The target is the addiction module toxin RelE from the Patescibacteria group.

Target sequence: MQYVFKGNSVKEFSKLHKKAQSQIKQKLDFYMSAQSPLDFAEHLTDFELGEYRFRIGDYRVAFDVENNTVKILKVGHRKDVYK

Starting nanobody, numbered sequentially along the chain: QVQLVETGGGLVQTGGSLRLSCKASGRTSSIAATGWFRQAPGKERDFVAKITFELGWITYADSVKGRFTISRDNASNMVYLLMNNLKPEDTAVYYCAAATEYYLSVTSPEAFAYWGQGTQVTVSS

All structures and effects on binding described here are computed by a structure prediction model, not measured in a laboratory.

## Variant 1: positions 102 and 103

In the binder's CDR3 loop, Tyr102 to Trp and Tyr103 to Val together give a much poorer predicted binder than the starting design, our first reference. Originally, Tyr102 forms a backbone hydrogen bond with target Phe5 and rests against Phe5 and Val10, while binder Tyr103 covers target Tyr3 and Val4. The variant cannot be placed reliably on the target, and neither mutation can be blamed individually.

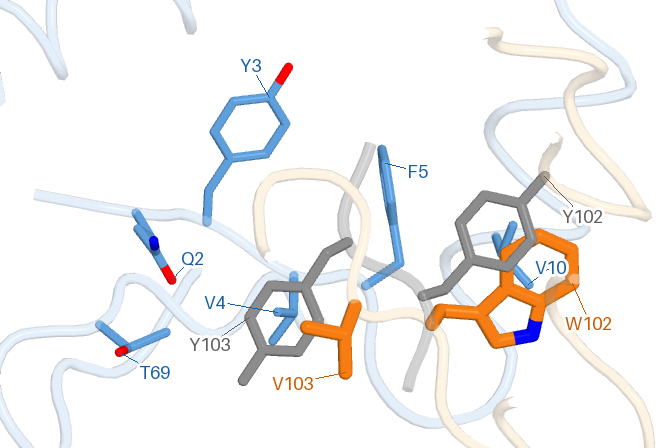
Tyr102 to Trp and Tyr103 to Val, with old side chains gray, new ones orange, and target residues including Tyr3, Val4, Phe5 and Val10 blue. Dashes in these pictures mark polar contacts in a single prediction; the discussion ignores those that don't recur across predictions.

## Variant 2: positions 55 and 102

With Leu55 to Val in CDR2 and Tyr102 to Phe, predicted affinity increases. The smaller Val55 still touches target Phe13 and Ser14. Phe102 keeps the tyrosine's contacts, suggesting that the hydroxyl is dispensable beside nonpolar target Phe5 and Val10. Elsewhere, binder Trp57 trades target Phe13 for Ser22, and binder Ser105 settles against target Tyr3. Either mutation could account for the gain, and both enter the reference.

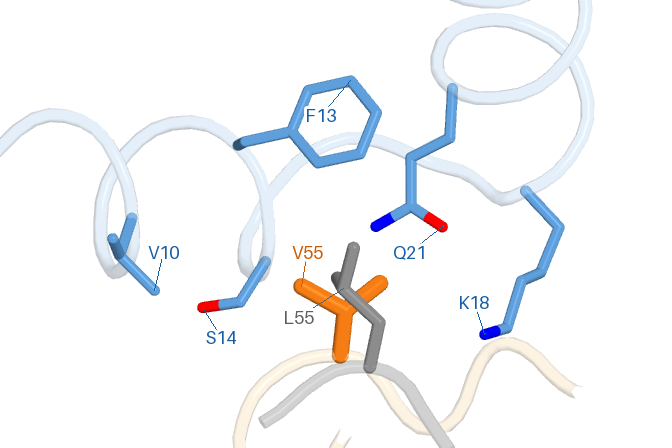
Leu55 to Val, with target Val10, Phe13, Ser14, Lys18 and Gln21.

## Variant 3: position 105

Ser105 to Tyr is predicted to weaken binding greatly. In the reference, the serine lies against target Tyr3 and hydrogen-bonds to both Tyr3 and Asp29. The variant has no dependable binding geometry. Tyrosine also carries a hydroxyl, but its ring probably holds that group too far out to make the same bonds.

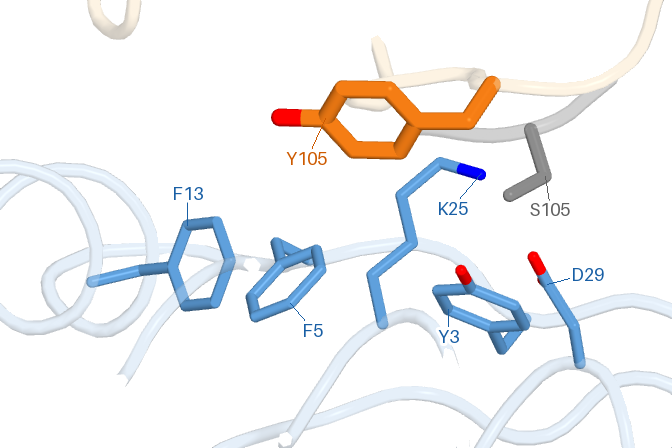
Ser105 to Tyr, overlaid on the reference pose, with target Tyr3, Lys25 and Asp29.

## Variant 4: position 103

Tyr103 to Trp is computed to be favorable. The reference tyrosine touches only target Val4, whereas tryptophan spans Tyr3, Val4 and Thr69. Its larger ring system plausibly buries more of the surface of these target strands. Trp103 is carried forward.

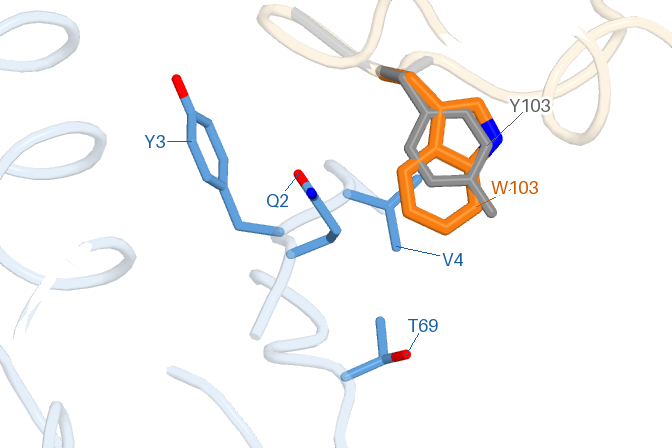
Tyr103 to Trp, with target Gln2, Tyr3, Val4 and Thr69.

## Variant 5: positions 102 and 105

When Phe102 to Pro accompanies Ser105 to Asn, predicted affinity decreases sharply. No trustworthy complex emerges, so we reason from the old contacts. Proline lacks an amide hydrogen and constrains the chain, which could disrupt the backbone pairing with target Phe5. Asparagine may fit poorly where serine bonds to target Tyr3 and Asp29.

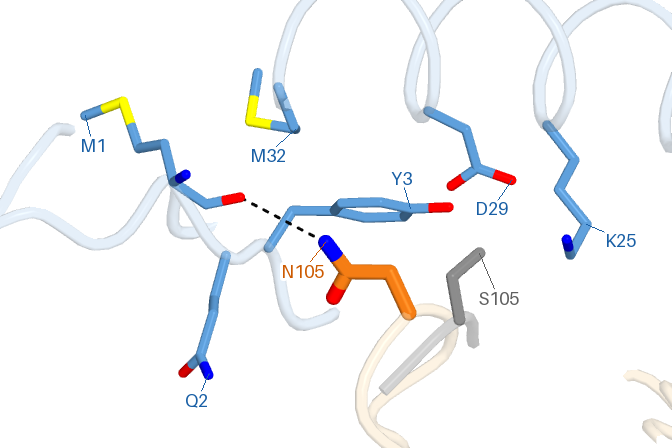
Ser105 to Asn, with target residues including Tyr3, Lys25 and Asp29.

## Variant 6: positions 103 and 104

Predicted affinity is far lower with Trp103 to Tyr and Leu104 to Lys. The reference leucine nestles among target Tyr3, Phe5, Phe13 and Lys25, but the variant's placement is uncertain. Restoring Tyr103 presumably gives up the earlier gain, yet that residue has supported a defined interface before. Suspicion therefore falls on Lys104, which would bring a positive charge into an aromatic patch beside target Lys25.

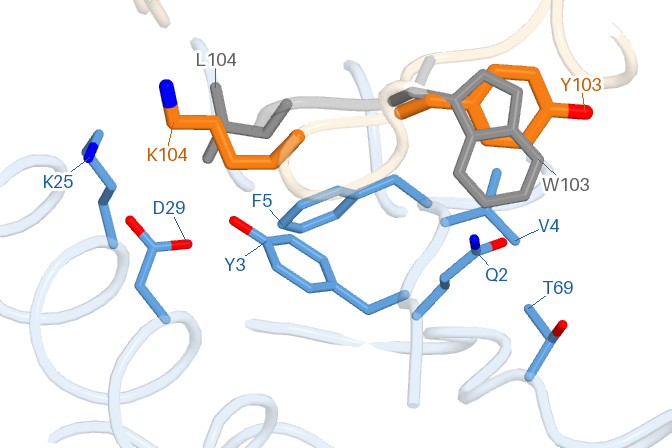
Trp103 to Tyr and Leu104 to Lys, with target Tyr3, Val4, Phe5, Lys25 and Thr69.

## Variant 7: positions 102 and 104

Combining Phe102 to Leu with Leu104 to Tyr is computed to be strongly unfavorable. The binder's position is too uncertain to assign new contacts. Leu102 removes a ring that lies against target Phe5 and Val10, and Tyr104 may be too bulky for the space beside target Tyr3 and Phe13. This pair alone cannot separate the two effects.

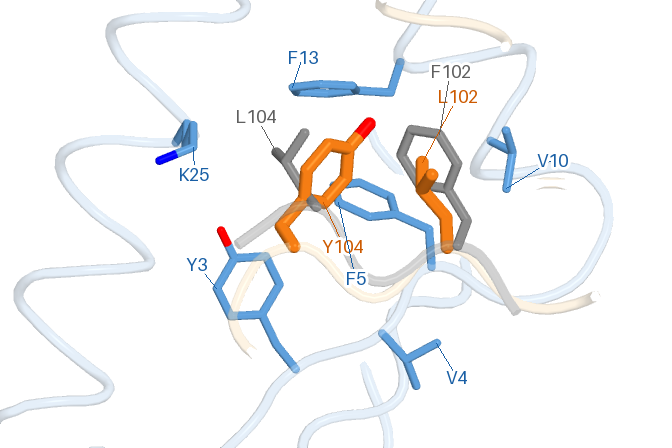
Phe102 to Leu and Leu104 to Tyr, with target Tyr3, Phe5, Val10 and Phe13.

## Variant 8: positions 54 and 102

Glu54 to Leu with Phe102 to Val makes a far poorer predicted binder. Glu54, in CDR2, touches target Val10, and leucine extends this to Lys11 and Ser14. Val102 retains the backbone bond and the contacts with target Phe5 and Val10. The contacts thus do not explain the loss, although removing a charge and an aromatic ring could both matter.

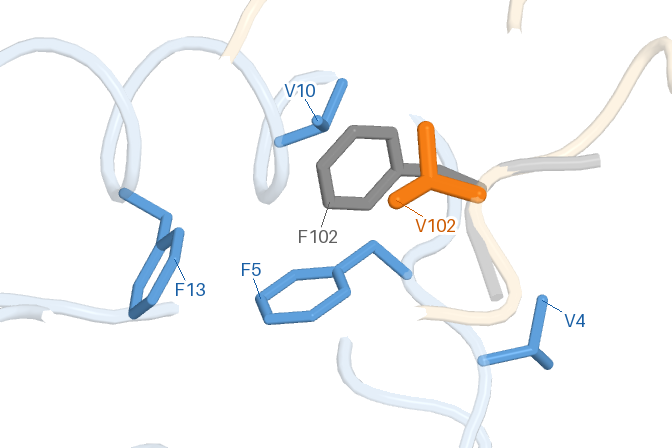
Phe102 to Val, with target Val4, Phe5, Val10 and Phe13.

## Variant 9: position 102

With Phe102 to Leu alone, predicted affinity decreases. Leucine preserves the backbone bond and still meets target Phe5 and Val10, so the likely difference is how well a flat ring fits them compared with a branched chain. The loss is smaller than in variant 7, which implies that Tyr104 adds its own penalty there.

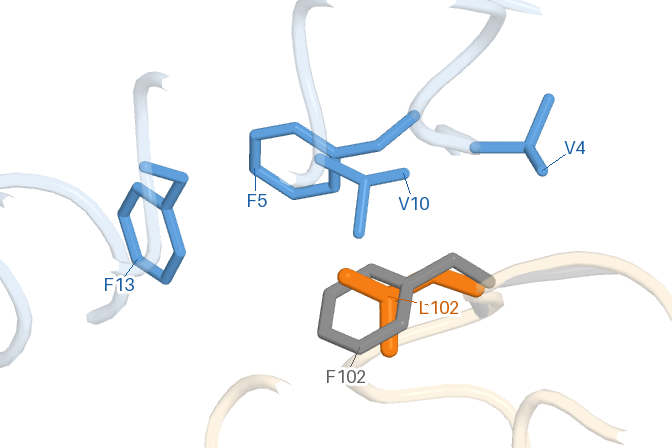
Phe102 to Leu, with target Val4, Phe5, Val10 and Phe13.

## Variant 10: position 54

After Glu54 to His, predicted affinity is much lower. Both side chains touch target Val10, and binder Phe102 even gains a contact with target Phe13, so the contacts offer no clear cause. One possibility, consistent with variant 8, is that a negative charge suits this lysine-rich stretch of the target even without a salt bridge.

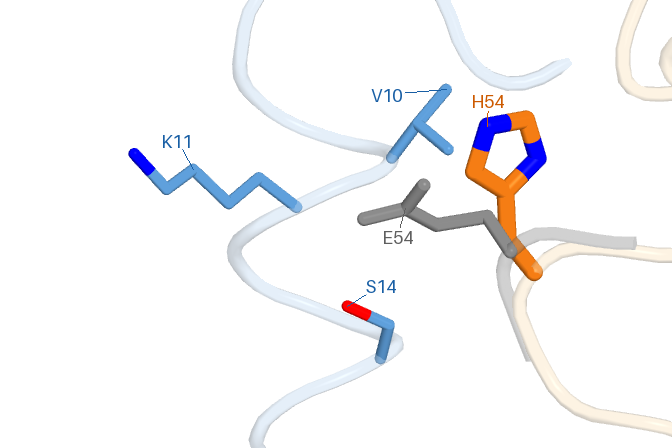
Glu54 to His, with target Val10, Lys11 and Ser14.

## Variant 11: position 105

Ser105 to Asp is computed to be highly unfavorable. The model finds no convincing arrangement for the complex. Serine's hydroxyl can donate a hydrogen bond to target Asp29, whereas a charged aspartate cannot and would probably repel that residue.

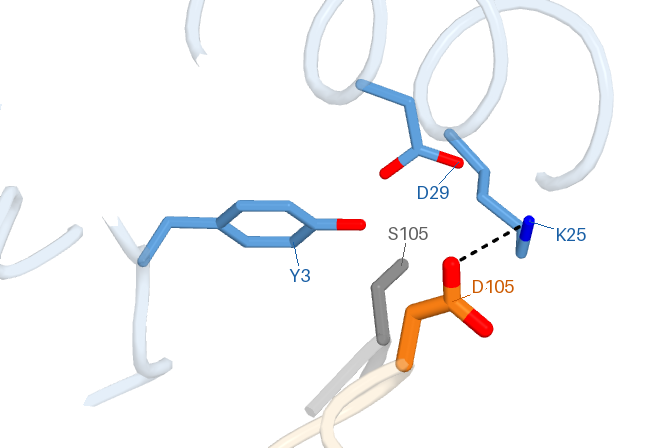
Ser105 to Asp, with target Tyr3, Lys25 and Asp29.

## Variant 12: positions 106 and 111

Val106 to Ser together with Ala111 to Ile yields a better predicted binder. Valine simply rests against target Gln2, while serine hydrogen-bonds to it, a reasonable match for a polar partner. Binder residue 111 makes no persistent target contact in either form. The new bond is an appealing explanation, but an indirect effect of Ile111 on CDR3 remains possible. Both mutations join the reference.

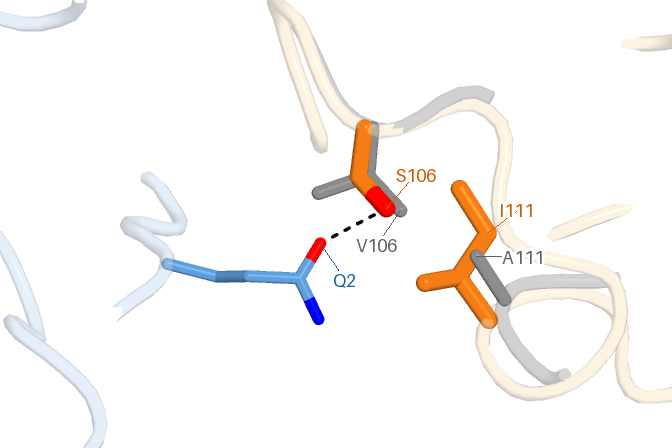
Val106 to Ser and Ala111 to Ile, with target Gln2.

## Variant 13: positions 102 and 104

Phe102 to Val plus Leu104 to Glu is predicted to weaken binding severely. Val102 keeps the partners of phenylalanine, but Glu104 loses leucine's contacts with target Phe5 and Phe13. It forms a salt bridge with target Lys25 while sitting close to the like charge of Asp29. Neighboring contacts also shift, with binder Trp57 moving from target Gln21 and Ser22 to Phe5 and Phe13, and binder Trp103 losing target Tyr3. The salt bridge apparently cannot offset the combined costs.

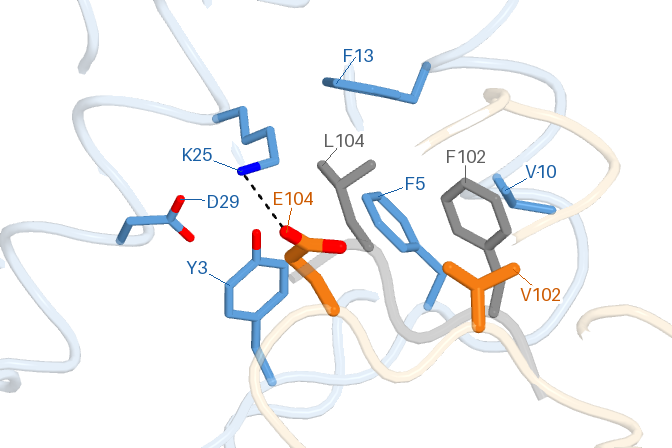
Leu104 to Glu and Phe102 to Val, with target Phe5, Phe13, Lys25 and Asp29.

## Variant 14: position 105

Predicted affinity decreases steeply with Ser105 to Trp. In the current reference, serine hydrogen-bonds to target Tyr3, Lys25 and Asp29. Tryptophan gives up these bonds and lies against Tyr3, Phe5, Phe13 and Lys25, the patch used by binder Leu104. That leucine loses target Tyr3 and Lys25, suggesting that the large ring competes with its own neighbor.

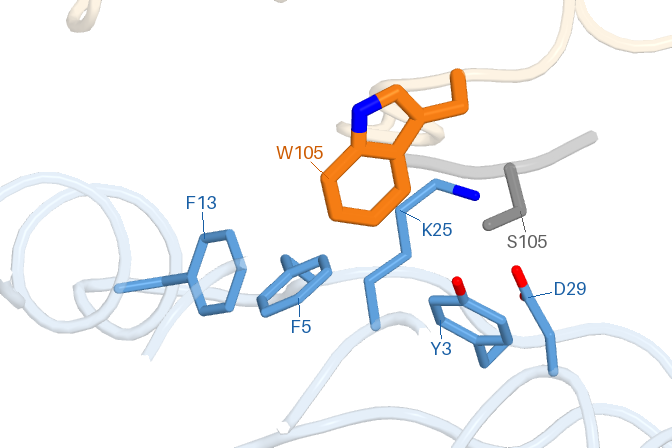
Ser105 to Trp, with target Tyr3, Phe5, Phe13, Lys25 and Asp29.

## Variant 15: positions 101 and 102

The variant carrying Glu101 to Tyr and Phe102 to Leu is a much poorer predicted binder. Glu101 forms a salt bridge with target Lys6, whereas tyrosine only grazes Val4 and Lys6. Leu102 again keeps the contacts of phenylalanine. Because that mutation alone costs less on the previous reference, the missing salt bridge probably contributes.

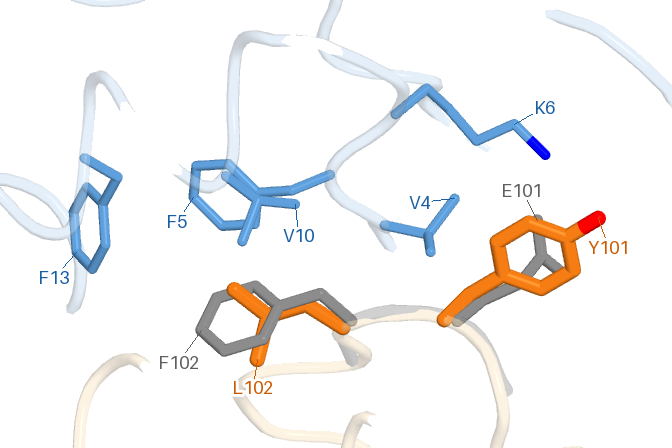
Glu101 to Tyr and Phe102 to Leu, with target Val4, Phe5, Lys6 and Val10.

## Variant 16: positions 102 and 106

Phe102 to Ile and Ser106 to Tyr leave predicted affinity far lower. Isoleucine maintains the backbone bond and the contacts with target Phe5 and Val10. Tyr106 touches target Gln2 without hydrogen-bonding to it, and binder Ser105 no longer packs against target Tyr3. The lost ring at 102 and the lost bond at 106 may each play a part.

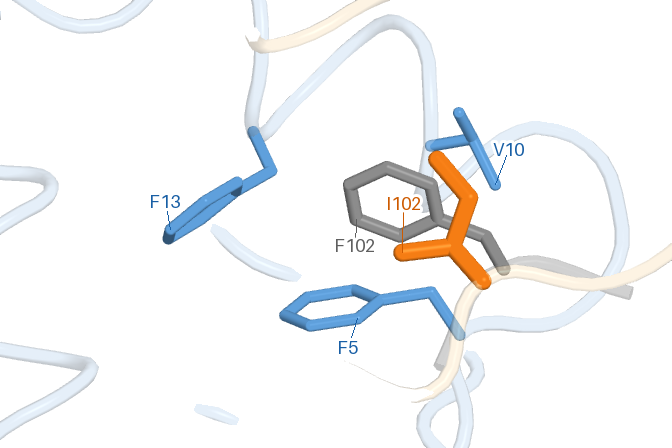
Phe102 to Ile, with target Phe5, Val10 and Phe13.

## Variant 17: positions 101 and 105

Pairing Glu101 to Gly with Ser105 to Arg is computed to be very unfavorable. Glycine loses the salt bridge to target Lys6 and merely brushes Val4. Arginine lies along target Tyr3, Asp29 and Met32, exchanging serine's hydrogen bonds for others to Ser33 and the backbone of Met1. Binder Leu104 also loses target Lys25. The new contacts seem a poor substitute, though the loss cannot be assigned to one mutation.

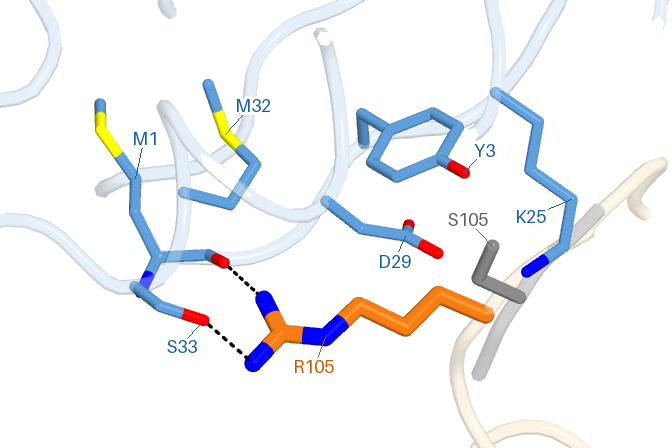
Ser105 to Arg, with target Met1, Tyr3, Asp29, Met32 and Ser33.

## What the predictions favor

The best design carries Leu55 to Val, Tyr102 to Phe, Tyr103 to Trp, Val106 to Ser and Ala111 to Ile. Its predicted affinity is far higher than that of the starting nanobody, and its interface is modelled with confidence.

Final sequence: QVQLVETGGGLVQTGGSLRLSCKASGRTSSIAATGWFRQAPGKERDFVAKITFEVGWITYADSVKGRFTISRDNASNMVYLLMNNLKPEDTAVYYCAAATEFWLSSTSPEIFAYWGQGTQVTVSS

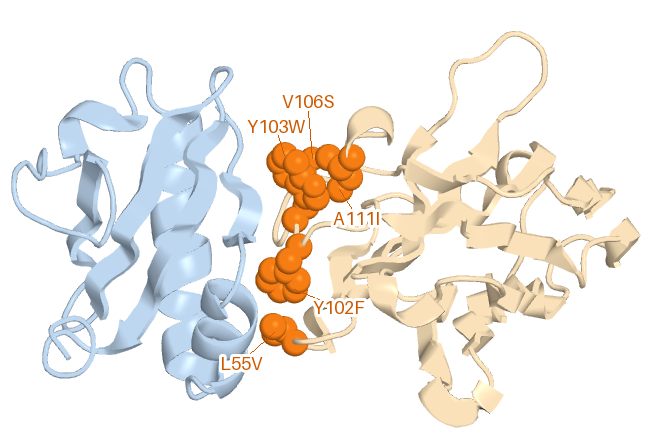
The final complex, with the target pale blue, the binder pale orange and the side chains that differ from the start as orange spheres.

The predictions favor a CDR3 that runs along the target strand from Tyr3 to Lys6, pairing its backbone with Phe5. On the binder, they favor glutamate at 101 opposite target Lys6, phenylalanine at 102 against Phe5 and Val10, a broad tryptophan ring at 103, and nonpolar leucine at 104 within the target's aromatic patch. Position 105 does best with a small, neutral serine that bonds to target Tyr3, Lys25 and Asp29. Ser106 adds a bond to target Gln2, although its benefit is seen only alongside Ile111.

In CDR2, the favored design sets Glu54, Val55 and Trp57 against the target's helices. The glutamate matters more than its contacts suggest, while Val55 is never tested alone and Trp57 is never varied.

The predictions argue against bulk or negative charge at 105 and aliphatic replacements at 102. With less certainty, because the evidence comes from paired mutations, they also disfavor charge or tyrosine at 104 and loss of the acid at 101. Touching more target residues does not by itself raise predicted affinity when size or charge is mismatched.